The starting design was a helical minibinder of 70 residues that lay across a patch of short helices and loops on its target, gluconokinase from Arhodomonas aquaeolei. All structures and binding outcomes described here were computed rather than measured.

Target sequence: MERGIVENRGTATVAVVFGVSGCGKTEIGQRVARACGWTFIDADDLHTPENIRKMQAGEPLCDSDRWPWLAILRERIEAELAAGRSAVLACSALKQIYRDRLTVDPKRVRFFYLKTPSAVLERRLQGRRGHFFDPGLLYSQLQTLEEPAASAIVIDASVDREAVTAAIRARLTEAG

Starting binder sequence: PAFSPEEIRSFLRTMRDKLEEVNPEKAKQFDALLNADVDDPAARRRQQAQLAKFLRALYSDEDFRALFRQ

Backbone model:
């Protein structure tokens, strides 16, 4: 009997929470990470300096701007998984090819799409308090977002934040 | 695509309505862009670029930004 050498390595998971601006991915991602005791990573914190300058100047990012950023994100996902650390990554990840690039291991990188009906987004934008959105950014994202592959888990983001958080957490604890 | 053209138009109209609260003249400019009748793919791409540029400029508009502050 080999006591003390059985490890639970390789069970680490990265949950990618994605959707358009205003869907709640940062807040929901932070809530899920806190509830699970996992690291929270905001993909927007990992943009290159050039991308940051473009966004601050109001210039849209193209695919060639995104590939270096996605490479940084992929390396970060690899590092968390290699260390046996689970994490939540909040990332717009609007195109399937971006999501494919982040899929270090399809069994350990799980995608959660925060599906937010346009009526809900409009209602949140009509509120005058605490919610400043960049309307040009959101317009670009609404035009860019591709329906996720069947492997992504679709979460109804029209319900309150606590219910959204619970739904994601329940899926993370399901026997796979 | 995840959002239909009708859903995107509804979002744009909501932005126009909020802009009208603080700058009716700019809201008229926005309407002109929204209602342009473009059948040509190249003209449609130019219209979309103009809309994106217009909406991006609203991000720097202090009166528009004030609509979202507490």
């Amino acid at each position: 009997m080999e006591r003390g050498i059985v490890e639970n390595r390789g069970t680490a998971t990265v949950a990618v929470v994605f959707g358009v601006s205003g869907c709640g991915k940062t807040e929901i991602g932070q809530r899920v990470a806190r509830a699970c005791g996992w690291t929270f990573i905001d993909a927007d914190d990992l943009h290159t300096p050039e991308n940051i300058r473009k966004m601050q100047a109001g210039e849209p990012l193209c695919d060639s701007d995104r590939w270096p950023w996605l490479a940084i994100l992929r390396e970060r996902i690899e590092a968390e998984l290699a260390a046996g650390r689970s994490a939540v990554l909040a990332c717009s990840a609007l195109k399937q090819i971006y999501r494919d690039r982040l899929t270090v291991d399809p069994k350990r990188v799980r995608f959660f799409y925060l599906k937010t009906p346009s009526a809900v987004l409009e209602r949140r934008l009509q509120g005058r308090r605490g919610h400043f959105f960049d309307p040009g950014l959101l317009y670009s994202q609404l035009q860019t977002l591709e329906e996720p592959a069947a492997s992504a888990i679709v979460i109804d983001a029209s319900v309150d934040r606590e219910a959204v958080t619970a739904a994601i957490r329940a899926r993370l604890t399901e026997a796979g | 695509p995840a959002f239909s053209p009708e859903e995107i138009r509804s979002f744009l109209r909501t932005m126009r309505d909020k802009l009208e609260e603080v700058n009716p003249e700019k809201a008229k400019q926005f309407d002109a862009l929204l209602n342009a009748d473009v059948d040509d793919p190249a003209a449609r791409r130019r219209q979309q670029a103009q809309l994106a540029k217009f909406l991006r400029a609203l991000y720097s508009d202090e009166d528009f930004r004030a609509l979202f502050r507490q």

In the binder's N-terminal loop, A2 made a backbone hydrogen bond with target L145, and F3 sat among mostly hydrophobic residues. Helix 1 ran along the site, with binder I8, F11, L12 and M15 facing a surface formed by target L125, P135, L138, Y139 and L142. Helices 3 and 4 covered target Y139, P135 and the loop around F132. Each trial substituted binder residues in the parent, meaning the best design up to that point.

Trial 1 introduced S10D/L55K/F64W. Binder S10 had hydrogen-bonded to target E122, L55 had rested on target P135 and Y139, and F64 had also touched P135. Predicted affinity fell sharply, and the variant could not be placed reliably on the target. An acid beside a glutamate, a charge on a nonpolar surface and a bulkier ring were all plausible liabilities, but their effects could not be separated.

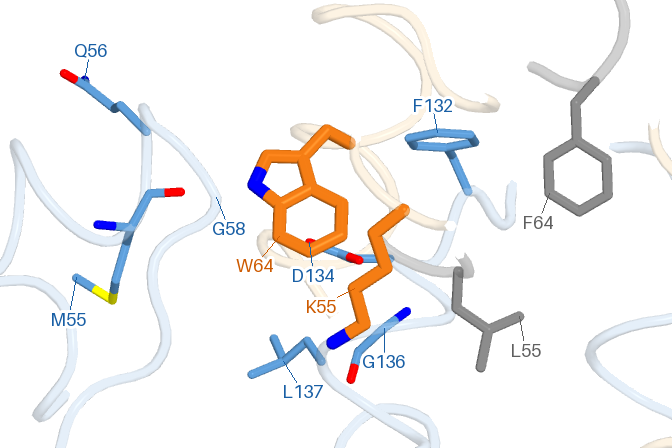
L55K and F64W overlaid on the parent's pose near target F132, D134 and G136, with old side chains in gray, new ones in orange and target residues in blue. Each close-up shows one of several predicted models, with close polar atoms joined by dashes; the text goes by what most predictions agree on, which may be fewer bonds.

Trial 2 made the single substitution S10E, at the serine bonded to target E122. The variant was predicted to bind worse. Binder E10 found no lasting partner, while the salt bridge from binder E21 to target R128 and the contact of binder F68 with target F132 disappeared. Repulsion between E10 and target E122 was a likely cause.

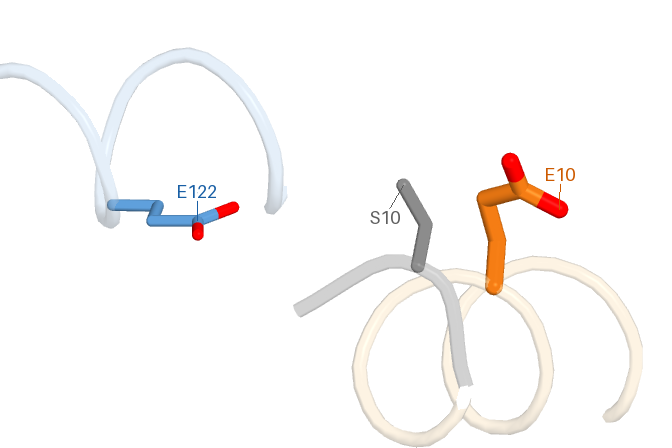
S10E beside target E122.

Trial 3 combined S10Y/T14K/E21Q along helix 1. Binder S10 had bonded to target E122, T14 had lain against target E122 and Q126, and E21 had paired with target R128. The predicted effect was strongly negative, with no dependable binding mode. Two small side chains had grown and a charge had been removed, and any of these changes could have contributed.

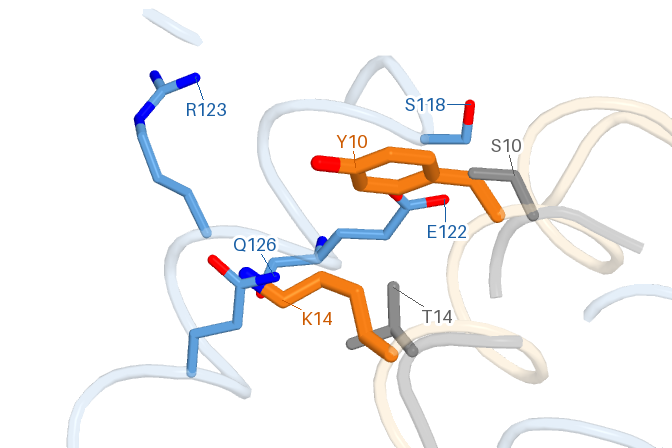
S10Y and T14K overlaid on the parent's pose near target S118, E122, R123 and Q126.

In trial 4, R65M replaced a helix 4 arginine that only grazed target F132. This was predicted to destabilize the complex severely, and no convincing pose emerged. So marginal a contact did not explain the size of the loss, although the position may have needed a polar side chain.

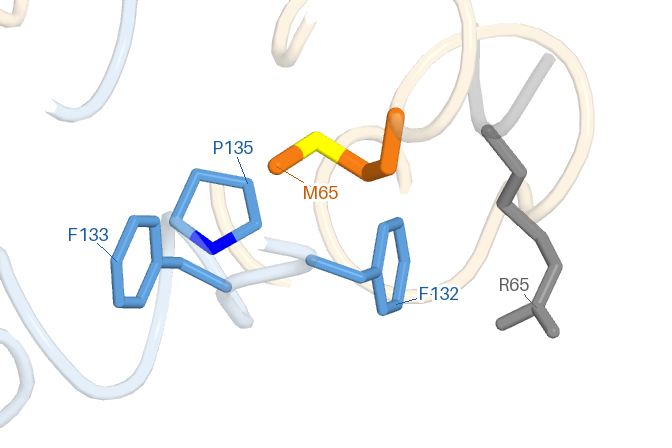
R65M overlaid on the parent's pose near target F132, F133 and P135.

Trial 5 tested P1G/E7Q/Q70M. Binder P1 had brushed target L145 and E147, E7 had touched and hydrogen-bonded to target S118, and Q70 had leaned on target R129. The variant was predicted to bind far worse, and its placement was uncertain. Loss of the E7 charge or a more flexible N-terminus might have mattered, but neither was tested alone here.

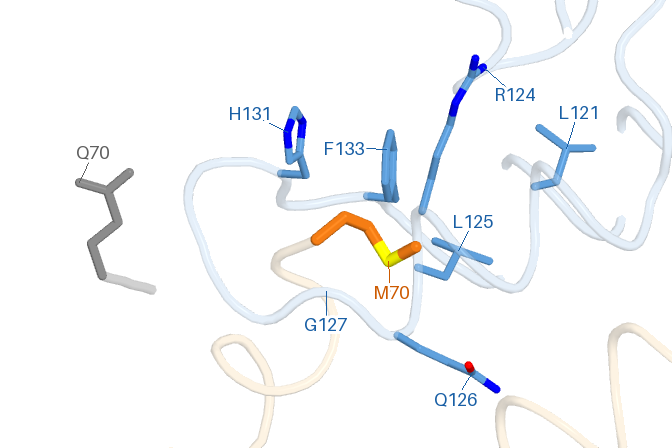
Q70M overlaid on the parent's pose near target R124, L125, Q126 and H131.

Trial 6 made L51E in helix 3, where the leucine had packed against target Y139. Predicted affinity rose, and the variant became the parent. Binder E51 kept that packing and added a hydrogen bond to Y139, probably because a carboxylate can engage the tyrosine hydroxyl as leucine cannot. Binder F11, M15 and F68 also gained contact with target F133. The hydrogen bond from binder K18 to the target Q126 backbone and the E21 salt bridge were lost, suggesting that neither was essential.

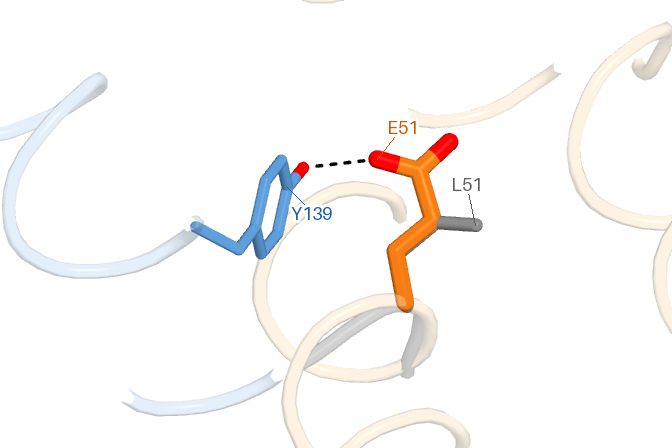
L51E beside target Y139, with the earlier binder overlaid on the variant's pose.

Trial 7 introduced F11M/L55K/R56Q. Binder F11 had nestled among target F133, P135, L138, Y139 and L142, L55 had covered target P135 and Y139, and R56 had skimmed target G136. Predicted affinity dropped steeply, and no reliable pose was found. Removing a central aromatic ring and placing lysine on a hydrophobic patch were both credible causes. L55K had also appeared in trial 1, but never alone.

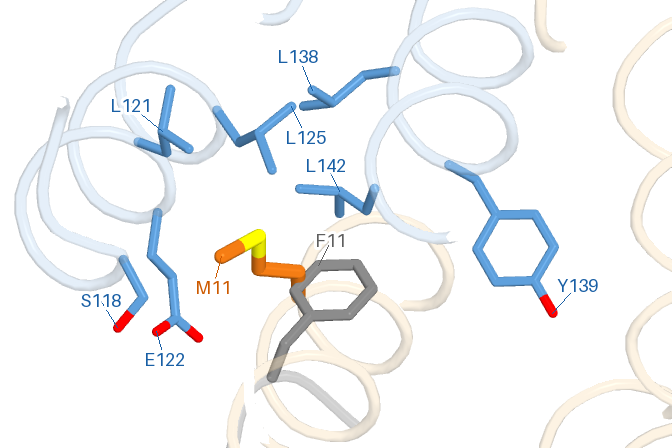
F11M among target L121, L125, L138, Y139 and L142.

Trial 8 made M15F at the helix 1 methionine that lay on target F133 and P135. The predicted effect was large and negative. Binder F15 kept P135 but exchanged F133 for target L125. Binder F11 lost target F133 and P135, and binder F3 lost target V20. New contacts from binder T14 and K18 to target Q126, and from binder L55 to target G136, did not compensate. The rigid ring probably fitted poorly where methionine could bend.

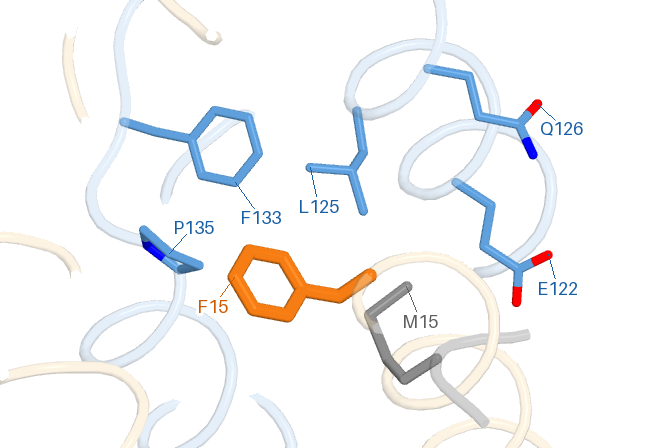
M15F near target L125, F133 and P135.

In trial 9, I8S replaced an isoleucine that had fitted against target Y139, L142 and Q143. The variant was predicted to bind much worse. Binder S8 hydrogen-bonded to Q143, but the whole binder shifted. Helix 3 gained contacts with target G136 and S140, while binder A2 lost its backbone bond to target L145 and binder F3 left target V20 and L121. The isoleucine's nonpolar bulk had apparently helped to hold the N-terminal end in place.

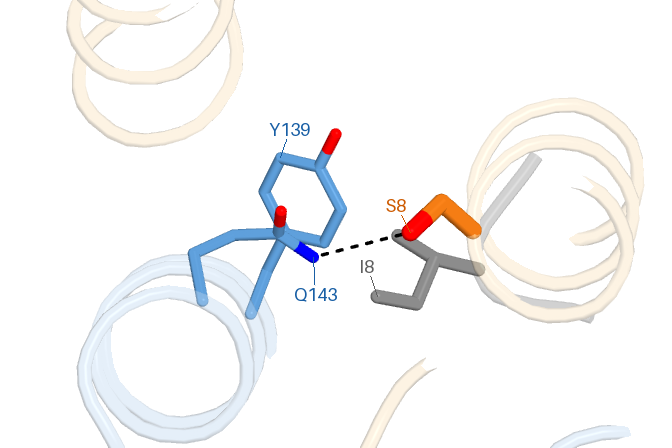
I8S near target Y139 and Q143, with the earlier binder overlaid on the variant's pose.

Trial 10 made R56K, at the helix 3 arginine in faint contact with target G136. Predicted affinity was essentially unchanged, and the parent was retained. Binder K56 formed a hydrogen bond to the backbone of target G58. Such a bond, made by a flexible side chain at the edge of the interface, probably offered little advantage over bonding to water.

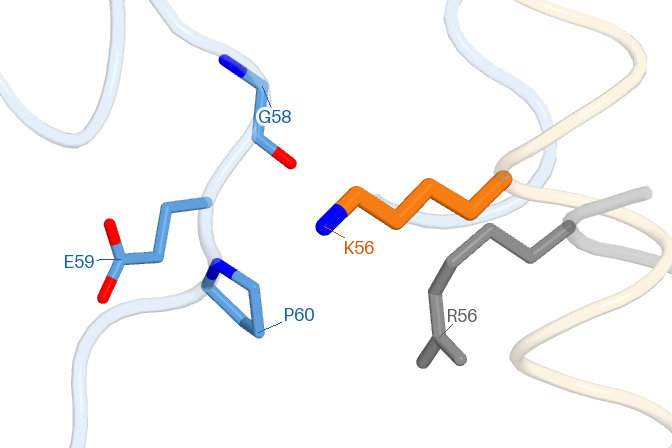
R56K near target G58, E59 and P60.

Trial 11 combined F3K/M15F/R65K. Binder F3 had sat among target V20, S118, L121, L142 and L145, M15 had touched target F133 and P135, and R65 by now rested on target F132. The combination was predicted to destabilize the complex greatly and gave no trustworthy pose. M15F had already been costly alone, so the roles of the lysines remained unknown, although a charge seemed ill suited to the pocket around binder F3.

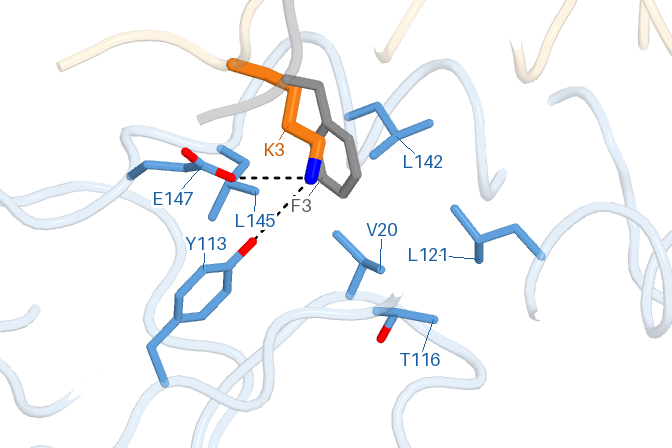
F3K among target V20, L121, L142, L145 and E147.

Trial 12 tested M15L, again at the methionine on target F133 and P135. Predicted affinity fell. Binder L15 touched target L125 instead, and, as with M15F, binder F11 lost target F133 and P135 while binder F3 lost target V20. Together the two variants suggested that hydrophobicity was not enough, and that methionine's long, unbranched shape mattered.

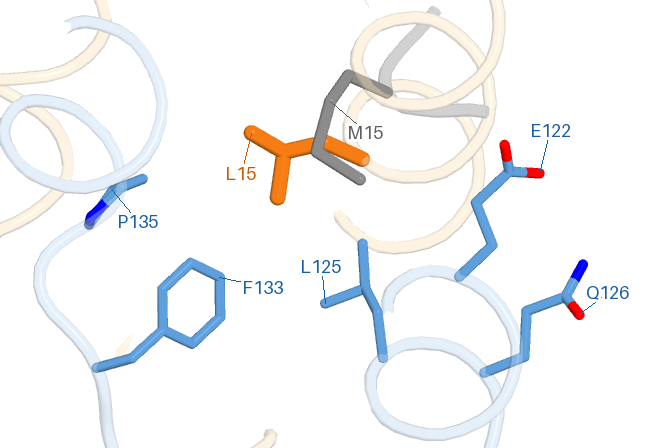
M15L near target L125, F133 and P135.

Trial 13 introduced E7L/F11R/Q48Y. Binder E7 had bonded to the backbone of target S118, F11 had filled the hydrophobic center of the site, and Q48 had lightly touched target Y139 and Q143. The variant was predicted to bind far worse, with no well-defined position on the target. Leucine's side chain could not make the hydrogen bond, and arginine brought charge into nonpolar surroundings, but no single substitution could be blamed.

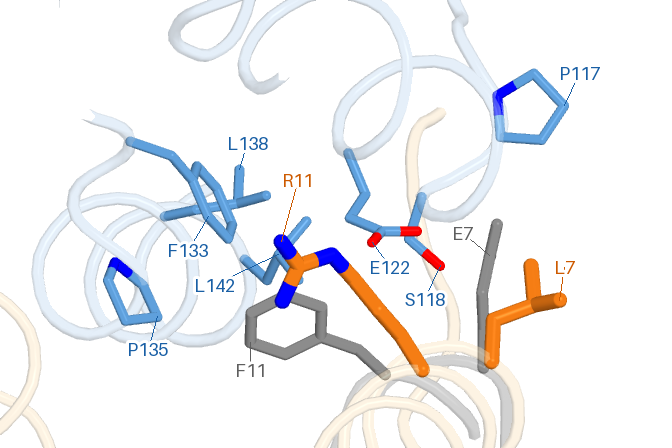
F11R and E7L overlaid on the parent's pose near target S118, F133, L138 and L142.

Trial 14 tested F3Y/R65Q/F68Y. Binder F3 had occupied the pocket by target V20, L121, L142 and L145, R65 had rested on target F132, and F68 had contacted target Q126 and F133. The set was predicted to stabilize the complex, and all three substitutions entered the parent. Binder Y3 kept V20, L142 and L145, gave up target S118 and L121, and hydrogen-bonded to the target T116 backbone. Binder Q65 packed against F132 and F133 and bonded to the F133 backbone, while Y68 kept its contacts and added a bond to target E122. Binder L58 and Y59 also reached target P135 and F133, respectively. Each new side chain combined packing with a hydrogen bond, which may explain the gain, but their individual shares were unknown.

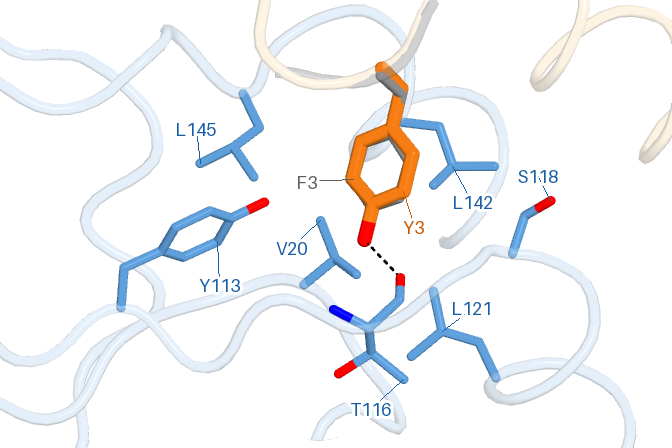
F3Y among target V20, T116, L142 and L145.

In trial 15, Q65L replaced the glutamine that lay against target F132 and F133 and bonded to the F133 backbone. Predicted affinity fell steeply. Binder L65 made no persistent contact. Binder F11, M15 and L58 lost target F133, E122 and P135, respectively, although binder K18 gained target Q126. Together with R65M, this suggested that the position needed a hydrogen-bond donor despite its aromatic neighbors.

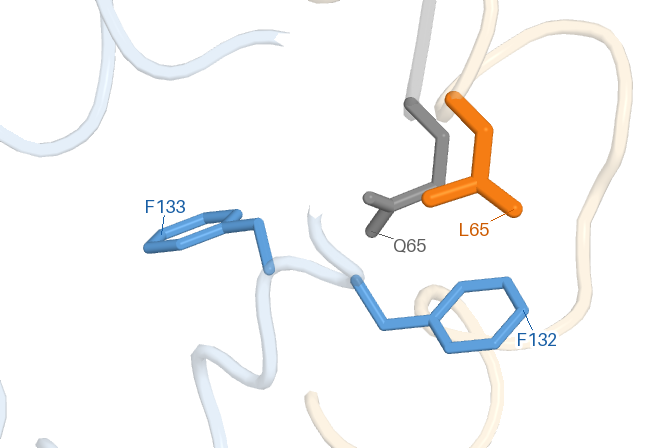
Q65L beside target F132 and F133.

Trial 16 made E7N, at the glutamate that touched target S118 and bonded to its backbone. The predicted effect was strongly negative, and the binder could not be positioned with confidence. Asparagine is shorter and neutral, so it may have lacked the reach or charge to engage a backbone amide near the start of the target helix. The variants containing E7Q and E7L were consistent with a need for the carboxylate, though both carried other changes.

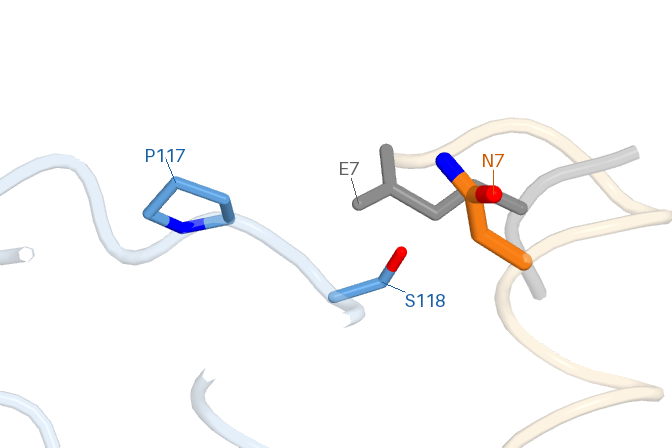
E7N near target P117 and S118.

Trial 17 made F11L, at the ring surrounded by target F133, P135, L138, Y139 and L142. The variant was predicted to bind worse. Binder L11 kept only L142 from that group and turned to target L121, E122 and L125. Neighboring residues rearranged: binder Y3 exchanged target V20 for L121, binder M15 left target E122 and F133 for L125, and binder T14 bonded to target E122. Leucine was probably too small to span the surface that phenylalanine covered.

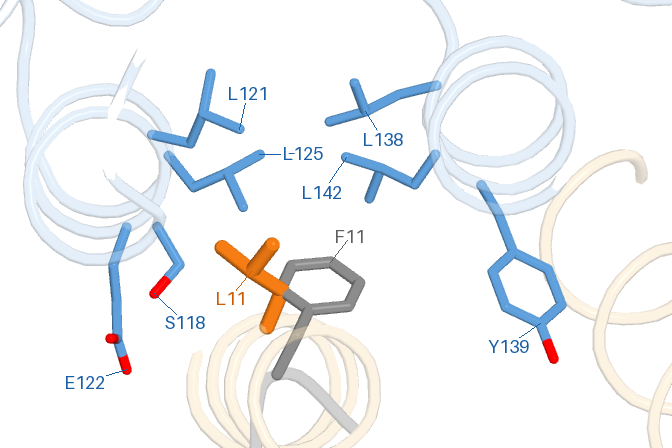
F11L among target L121, E122, L125, L138, Y139 and L142.

The best design overall was that of trial 14, which differed from the start by F3Y/L51E/R65Q/F68Y. It was predicted to bind far better than the starting design, with a confidently modelled interface.

Final binder sequence: PAYSPEEIRSFLRTMRDKLEEVNPEKAKQFDALLNADVDDPAARRRQQAQEAKFLRALYSDEDFQALYRQ

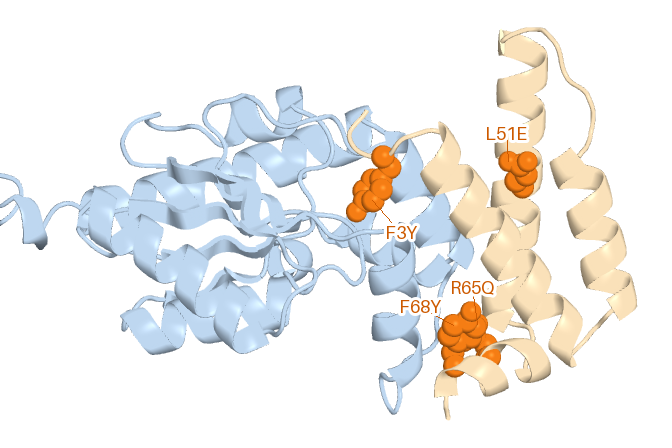
The whole final complex, with the target in pale blue, the binder in pale orange and the side chains that differ from the start as orange spheres.

The predictions favored a closely fitted hydrophobic center against target F133, P135, L138, Y139 and L142. On the binder, this meant an aromatic ring at position 11, a flexible methionine at 15 and a bulky nonpolar residue at 8. Leucine at 55 shared this surface, though it was never varied alone. Around the center, the predictions favored side chains that both packed and hydrogen-bonded: binder E7 to the target S118 backbone, E51 to target Y139 and Q65 to the target F133 backbone. Binder Y3 and Y68, bonded to the target T116 backbone and E122, followed the same pattern but were supported only as part of a combination.

The predictions disfavored shrinking binder positions 8 or 11, placing a branched or aromatic residue at 15, shortening and neutralizing 7, making 65 nonpolar, and putting an acid at 10 beside target E122. Charges in the hydrophobic center appeared only in combinations, all predicted to bind far worse. A new hydrogen bond was not enough in itself, bringing no predicted gain at peripheral position 56 and failing to make up for lost packing at position 8.